# Reading a HicB interface, side chain by side chain

A leucine sits on a helix in the middle of our site, a greasy side chain with strands to one side and a cluster of charges to the other. It belongs to a HicB family antitoxin from a type II toxin-antitoxin system of Dehalococcoides mccartyi.

Here is the target: MKDPVMYITLTHKIHKEGRLWVGICEELGTSAYGRTVDEVEEQLTEAVCLHLNTLEDVQESERFFKENNIVLHHIKPRQEKVSITVDEASDGATFFRPYVQSIPVFAGC

And here is our starting 85-residue minibinder: SEEEEEEEEEEEALRLFEERFERVVAEEGLEELIRSPNRIFRRATKLLIKELSARGIEFTSDILRRIMKYFSSYILRRLIELLAQ

Predicted starting complex, target first:
Amino acid sequence: MKDPVMYITLTHKIHKEGRLWVGICEELGTSAYGRTVDEVEEQLTEAVCLHLNTLEDVQESERFFKENNIVLHHIKPRQEKVSITVDEASDGATFFRPYVQSIPVFAGC
Amino acid sequence: SEEEEEEEEEEEALRLFEERFERVVAEEGLEELIRSPNRIFRRATKLLIKELSARGIEFTSDILRRIMKYFSSYILRRLIELLAQ
Repeated sequence: MKDPVMYITLTHKIHKEGRLWVGICEELGTSAYGRTVDEVEEQLTEAVCLHLNTLEDVQESERFFKENNIVLHHIKPRQEKVSITVDEASDGATFFRPYVQSIPVFAGC
Repeated sequence: SEEEEEEEEEEEALRLFEERFERVVAEEGLEELIRSPNRIFRRATKLLIKELSARGIEFTSDILRRIMKYFSSYILRRLIELLAQ
């Protein structure tokens, strides 16, 4: 039988380095980049999907969620607006976005 | 200690991934890496898992975290080089 869909919340840190935007999923350490914030979010979502699918393929997902205190939800959490932090050492704002990810993540990766 | 042995295995796994991944990129080409990065990562990761199994090293979430960080940094460096013409 198919598994029920679960949800987790991850944290995307997005900042600018020179002419590129850089995104990092803090829980996974996965990075992506793009010329716009929208592009970096798209690329980061794909990288996160790859990471999580690989964890599932090698049966390490449960350990990962436990070690990083990631709670699985049966109902999709409401996505909140993010705070914006200005770093004096960078060219622009650094901001953190919660990102809600469905589990399993079979499609698209 | 057990902590030191785990760290040594993770360091070795990362070195092996770096070697395997860079060979895969050389075979496929930089353009293919930019076009299909996830496929190339998966190919290199399969080679790593096989090598670790032969050496009795378990592929763990910590190892995955390290190789993914390397992979992401590698792509970022290549993009910066392409944009800096």

Every structure and binding effect we discuss is predicted by computer, not measured at the bench. The binder meets the target through helix 3, helix 4 and the loop between them. Each design mutates the parent sequence, meaning the best binder so far.

## 1. R42V and K69V

Binder R42, on helix 3, lies against that leucine, target L50, and against target C109, whose backbone it hydrogen-bonds. K69, on helix 4, has no lasting contact. With valine at both, the prediction is a worse binder. No reliable pose emerges; valine probably lacks arginine's reach, and it has no side-chain hydrogen bond to offer.

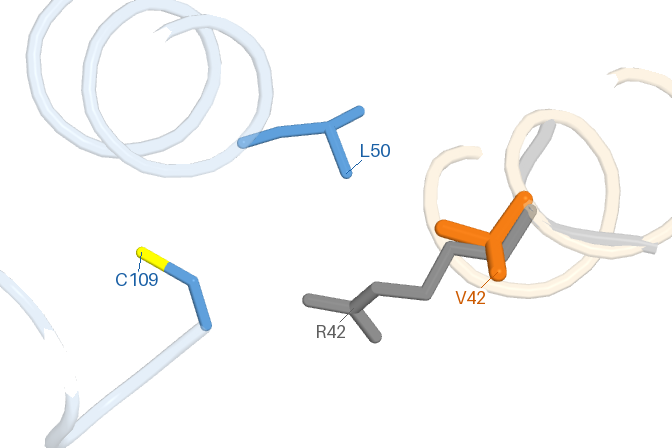
R42V laid onto the earlier pose near L50 and C109, with the old side chain gray, the new one orange and target residues blue. In every panel, a dashed line is a polar contact in that particular model; the description keeps to bonds found in a majority of the models.

## 2. N38F and S72A

Binder N38, on helix 3, touches target L50, while S72, on helix 4, hydrogen-bonds with target S31 and Y33. These mutations are predicted to favor binding, and we carry both forward. F38 spreads across target Q43, E46, A47 and L50, A72 only grazes its old partners, and binder I49 now meets target V58. The ring's broader coverage plausibly helps, though the mutations are not tested apart.

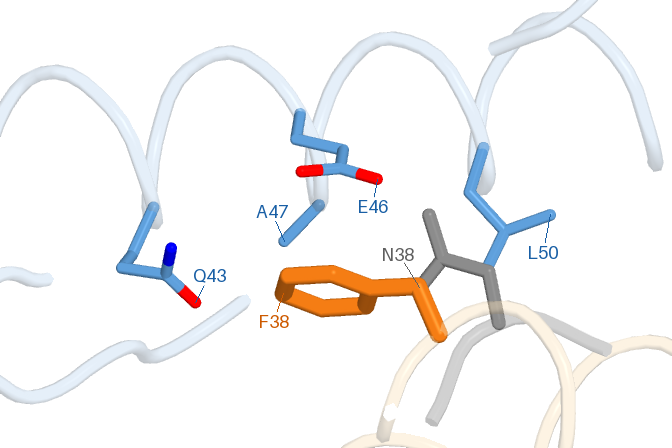
N38F with target Q43, E46, A47 and L50.

## 3. F38A and M68H

Binder F38 covers the patch around target L50, and M68, on helix 4, rests on target T30, L50 and H51. This variant is expected to bind far less tightly than the parent sequence. The model cannot place it confidently, perhaps because both mutations take nonpolar surface away from L50.

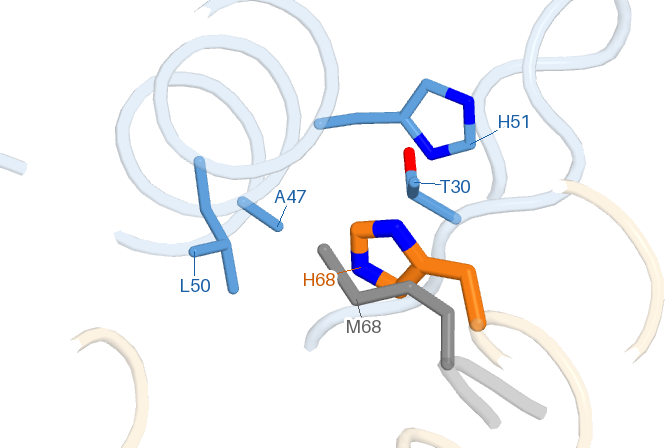
M68H with target T30, A47, L50 and H51.

## 4. R65V and L83K

On helix 4, R65 just brushes target L28 and H51, and L83 leans on target L20. Adding these mutations should, by prediction, make binding much weaker. The pose becomes uncertain, and my suspect is the lysine, which puts a charge where leucine met leucine.

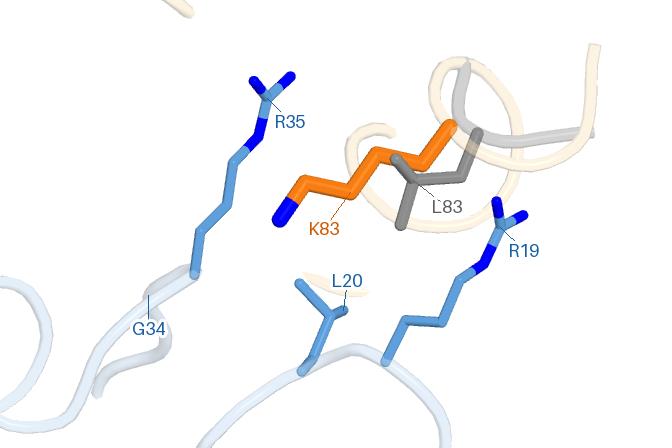
L83K laid onto the earlier pose near target R19, L20, G34 and R35.

## 5. I49Y and L64N

I49, on helix 3, contacts target V58; L64, on helix 4, nestles against target H51, T54 and L55. Swapped into the parent sequence, the pair severely impairs predicted binding. We get no trustworthy complex. Tyrosine may crowd V58, and asparagine may be too polar for the leucine's seat.

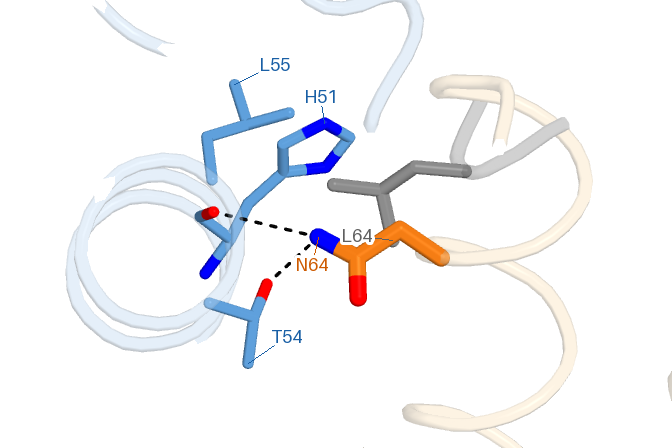
L64N with target H51, T54 and L55.

## 6. F59G and A84D

F59, in the binder's loop, covers target T54 and V58, whereas A84, at the end of helix 4, has no regular partner. Predicted affinity goes sharply down, with no dependable pose. Glycine removes the ring and loosens the loop, which seems the likelier cause.

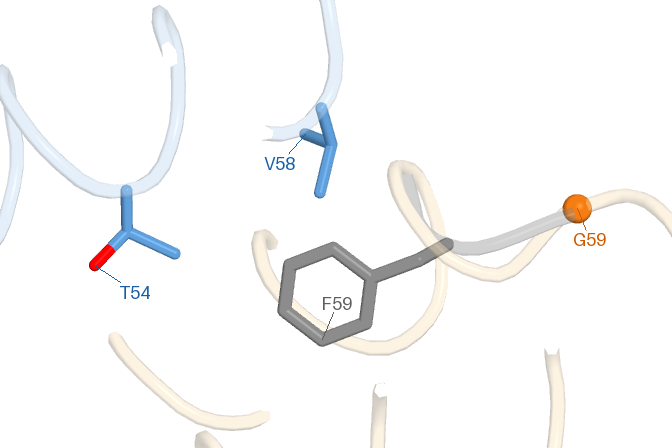
F59G laid onto the earlier pose near target T54 and V58.

## 7. F38W and R42I

Back on helix 3, F38 and R42 both touch target L50, and R42 bonds to the backbone of target C109. The model suggests a far worse binder and settles on no pose. Tryptophan may be oversized, but isoleucine also gives up the hydrogen bond, as valine did.

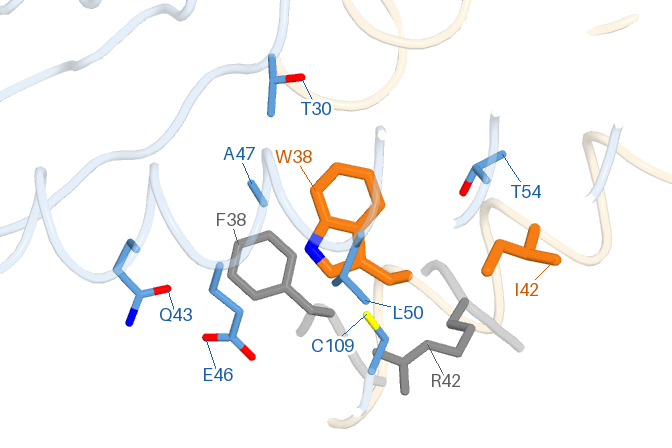
F38W and R42I with target Q43, E46, A47, L50 and C109.

## 8. E58K

Loop residue E58 forms a salt bridge with target R63, but also sits near the like charge of target E60. Reversing its charge strongly favors predicted binding, so K58 joins the parent sequence. The lysine pairs with E60, and binder S61 gains a backbone hydrogen bond to that same glutamate. This lone mutation earns the credit, presumably by turning repulsion into attraction.

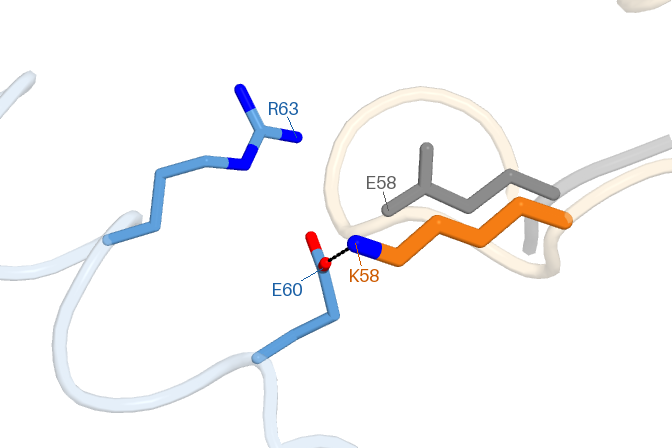
E58K with target E60 and R63.

## 9. F38K, S61V and R65L

F38 lies over target A47 and L50. On helix 4, S61 engages target E60 and F64, and R65 skims the surface around target H51. The variant is computed to bind far less tightly, and its placement is unresolved. Charge on the nonpolar patch could be responsible, as could a branched valine beside E60.

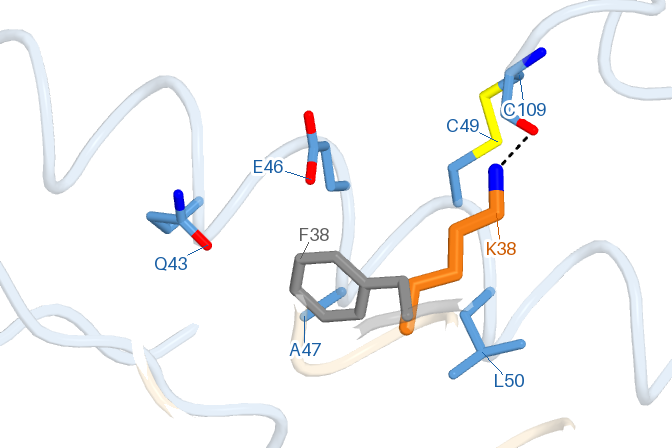
F38K with target Q43, E46, A47 and L50.

## 10. S36R, S53K and L76H

Neither S36, in a loop, nor S53, on helix 3, holds on to the target; L76, on helix 4, rests on target Y33. Adding these mutations is expected to make binding tighter, and all three stay. H76 still meets Y33, the new basic residues find no steady partners, and binder M68 moves from target L50 to A47. Extra positive charge may suit the site's glutamates, but the contacts give no clear explanation.

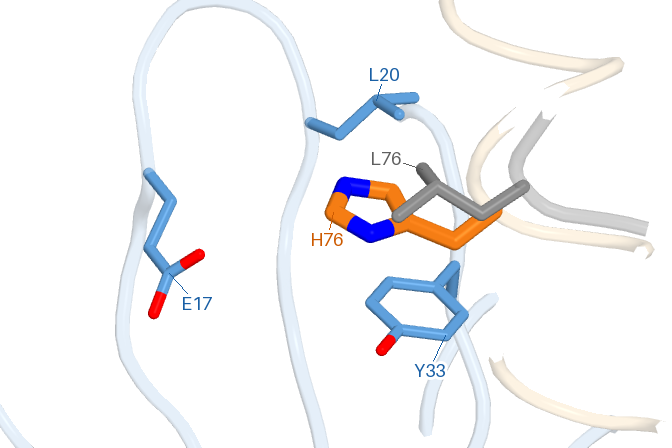
L76H with target E17, L20 and Y33.

## 11. F59Y and L83A

F59 sits on target T54 and V58. L83 touches target R19 and L20, with a backbone hydrogen bond to R19. In the parent sequence, these swaps badly impair modelled binding. Y59 keeps the ring's contacts, but A83 lets go, and binder F38, L64 and M68 each lose some packing. Perhaps L83 pins down the end of helix 4.

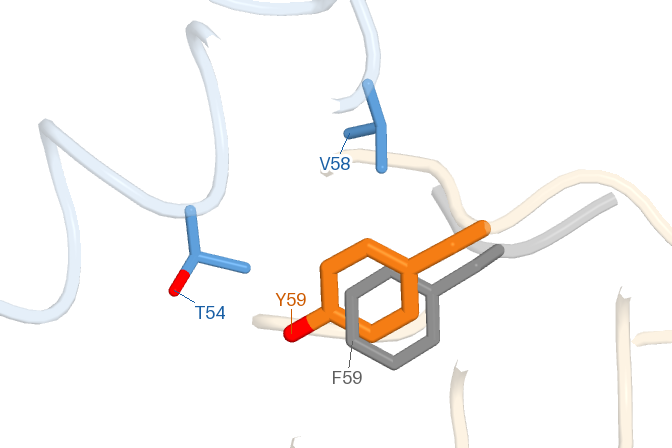
F59Y with target T54 and V58.

## 12. S61D, L64I and I80V

Along helix 4, S61 meets target E60 and F64, L64 meets target H51, T54 and L55, and I80 grazes target L20. Predicted affinity falls steeply. I64 and V80 keep the same partners, but D61 trades the E60 hydrogen bond for one to H51, and binder D62 loses its salt bridge to target R63. An acid near E60 may unsettle this corner, despite new polar contacts elsewhere.

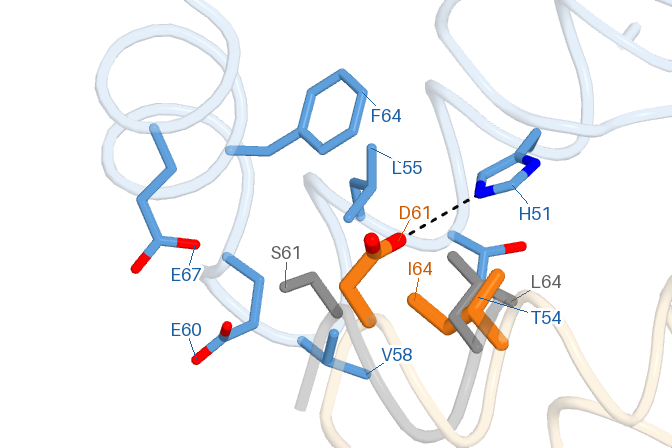
S61D and L64I with target H51, T54, L55, E60 and F64.

## 13. F38I, L64K and L79V

F38 contacts the target's L50 patch, L64 its L55 patch, and L79, on helix 4, its Y33. The prediction is a much poorer binder, without a credible pose. Burying lysine looks costly, though the smaller side chains may contribute.

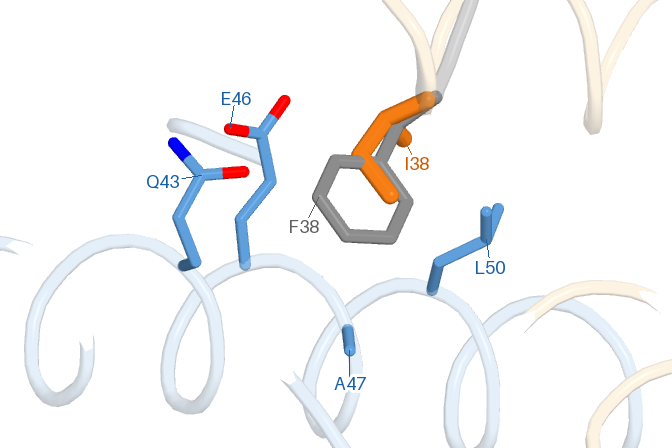
F38I laid onto the earlier pose near target Q43, E46, A47 and L50.

## 14. F38Y, S61P and L64R

Again we start from F38 on target L50, S61 at target E60 and L64 on target L55. Together, the mutations heavily disfavor computed binding. No convincing arrangement appears. Proline lacks a backbone NH and arginine brings charge to a greasy seat, so we cannot judge the tyrosine separately.

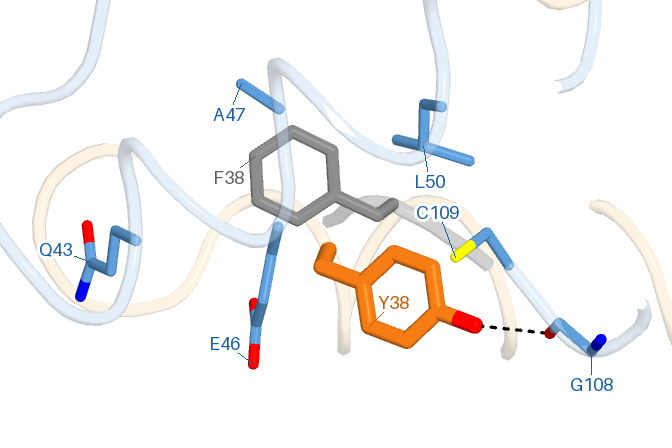
F38Y with target Q43, E46, A47, L50 and C109.

## 15. L64M and L79F

L64 packs against target H51, T54 and L55, and L79 against target Y33. This variant is predicted to bind about as tightly as the parent sequence, which we retain. M64 preserves the leucine's contacts and F79 reaches both L20 and Y33, while small shifts occur elsewhere. Both positions apparently tolerate these nonpolar substitutes.

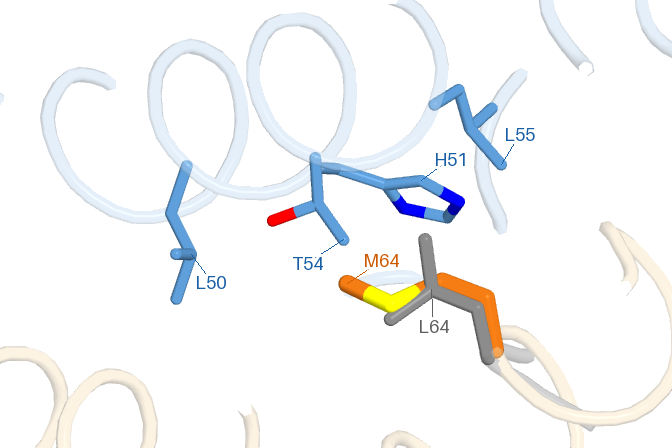
L64M with target L50, H51, T54 and L55.

## 16. F38V and L64Q

F38 spans target Q43 through L50, and L64 sits by target H51, T54 and L55. Adding this pair should leave modelled binding far weaker. V38 falls short of Q43; Q64 hydrogen-bonds to H51 but loses T54. The new bond probably cannot repay the lost nonpolar packing.

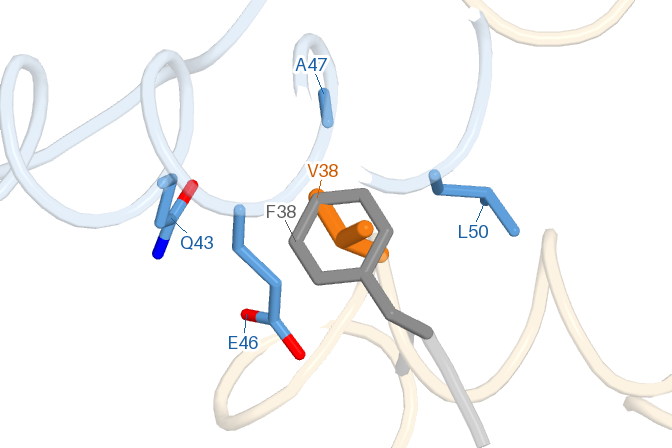
F38V with target Q43, E46, A47 and L50.

## 17. D62S and H76I

On helix 4, D62 pairs with target R63, though close to target E67, and H76 lies on target Y33. Swapped in, these mutations greatly impair predicted binding. S62 has no partner, I76 merely brushes target V22, and binder L83 releases target R19. Binder K58 now sits near R63, so the aspartate may have been balancing those positive charges.

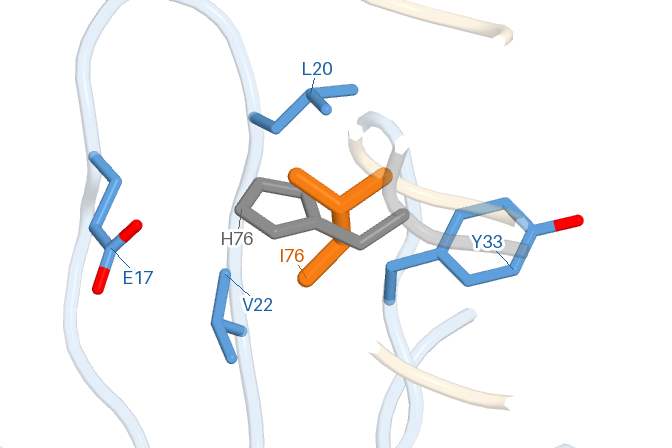
H76I with target E17, L20, V22 and Y33.

## 18. F38M and I75H

F38 covers target Q43, E46, A47 and L50, while I75, on helix 4, makes no lasting contact. Predicted affinity goes up, and we keep both mutations. M38 holds E46, A47 and L50, binder P37 takes over Q43, and H75 lightly touches target Y33. Flexible methionine may fit the patch more comfortably, but either mutation could be responsible.

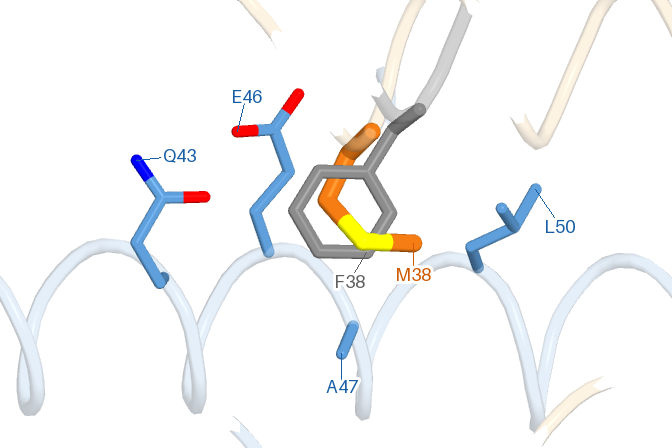
F38M with target Q43, E46, A47 and L50.

## 19. Y70R, Y74P and L83A

Helix 4 residues Y70 and Y74 have no steady target partners, while L83 holds target R19 and L20. The model points to a far worse binder. The pose shifts: R70 grazes target S31, P74 and A83 make no lasting contact, and binder F41, H76 and L79 lose packing. Proline probably distorts the helix just as alanine removes its terminal anchor.

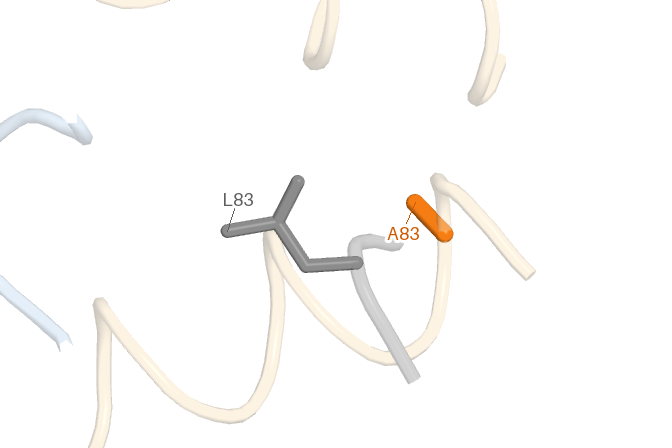
L83A with the old binder laid onto the new pose, and no target residue close enough to draw.

## What this target wants

The best sequence is design 18: SEEEEEEEEEEEALRLFEERFERVVAEEGLEELIRRPMRIFRRATKLLIKELKARGIKFTSDILRRIMKYFASYHHRRLIELLAQ

It carries S36R, N38M, S53K, E58K, S72A, I75H and L76H. Its modelled interface is confident, and its predicted binding is far better than at the start.

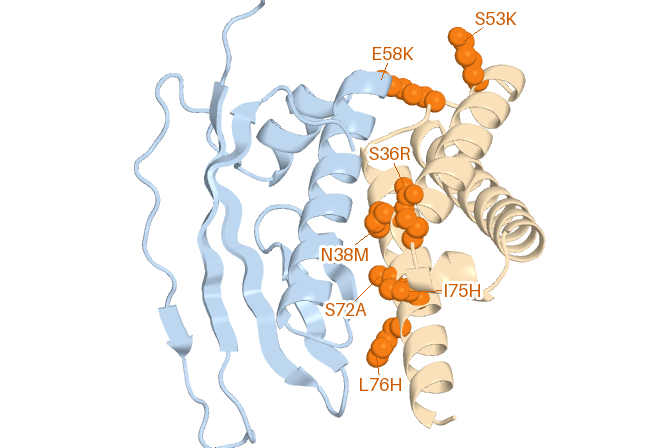
The final complex, with the target pale blue, the binder pale orange and side chains that differ from the start as orange spheres.

The predictions favor nonpolar cover along the target's helix: methionine or phenylalanine at binder position 38, with F41 and M68 nearby, leucine or methionine at 64, and I49 and F59 over target V58. Binder R42 supplies a hydrogen bond to target C109. On the strands, they favor H76 and leucine or phenylalanine at 79 against target Y33, with L83 on target R19 and L20.

At the charged corner, the predictions favor binder K58 and S61 facing target E60, and binder D62 facing target R63. They argue against acids near E60, charged or polar groups at 64, short or charged side chains at 38 and 83, and proline in helix 4. Only E58K is tested alone, so the other preferences remain inferences from combined mutations.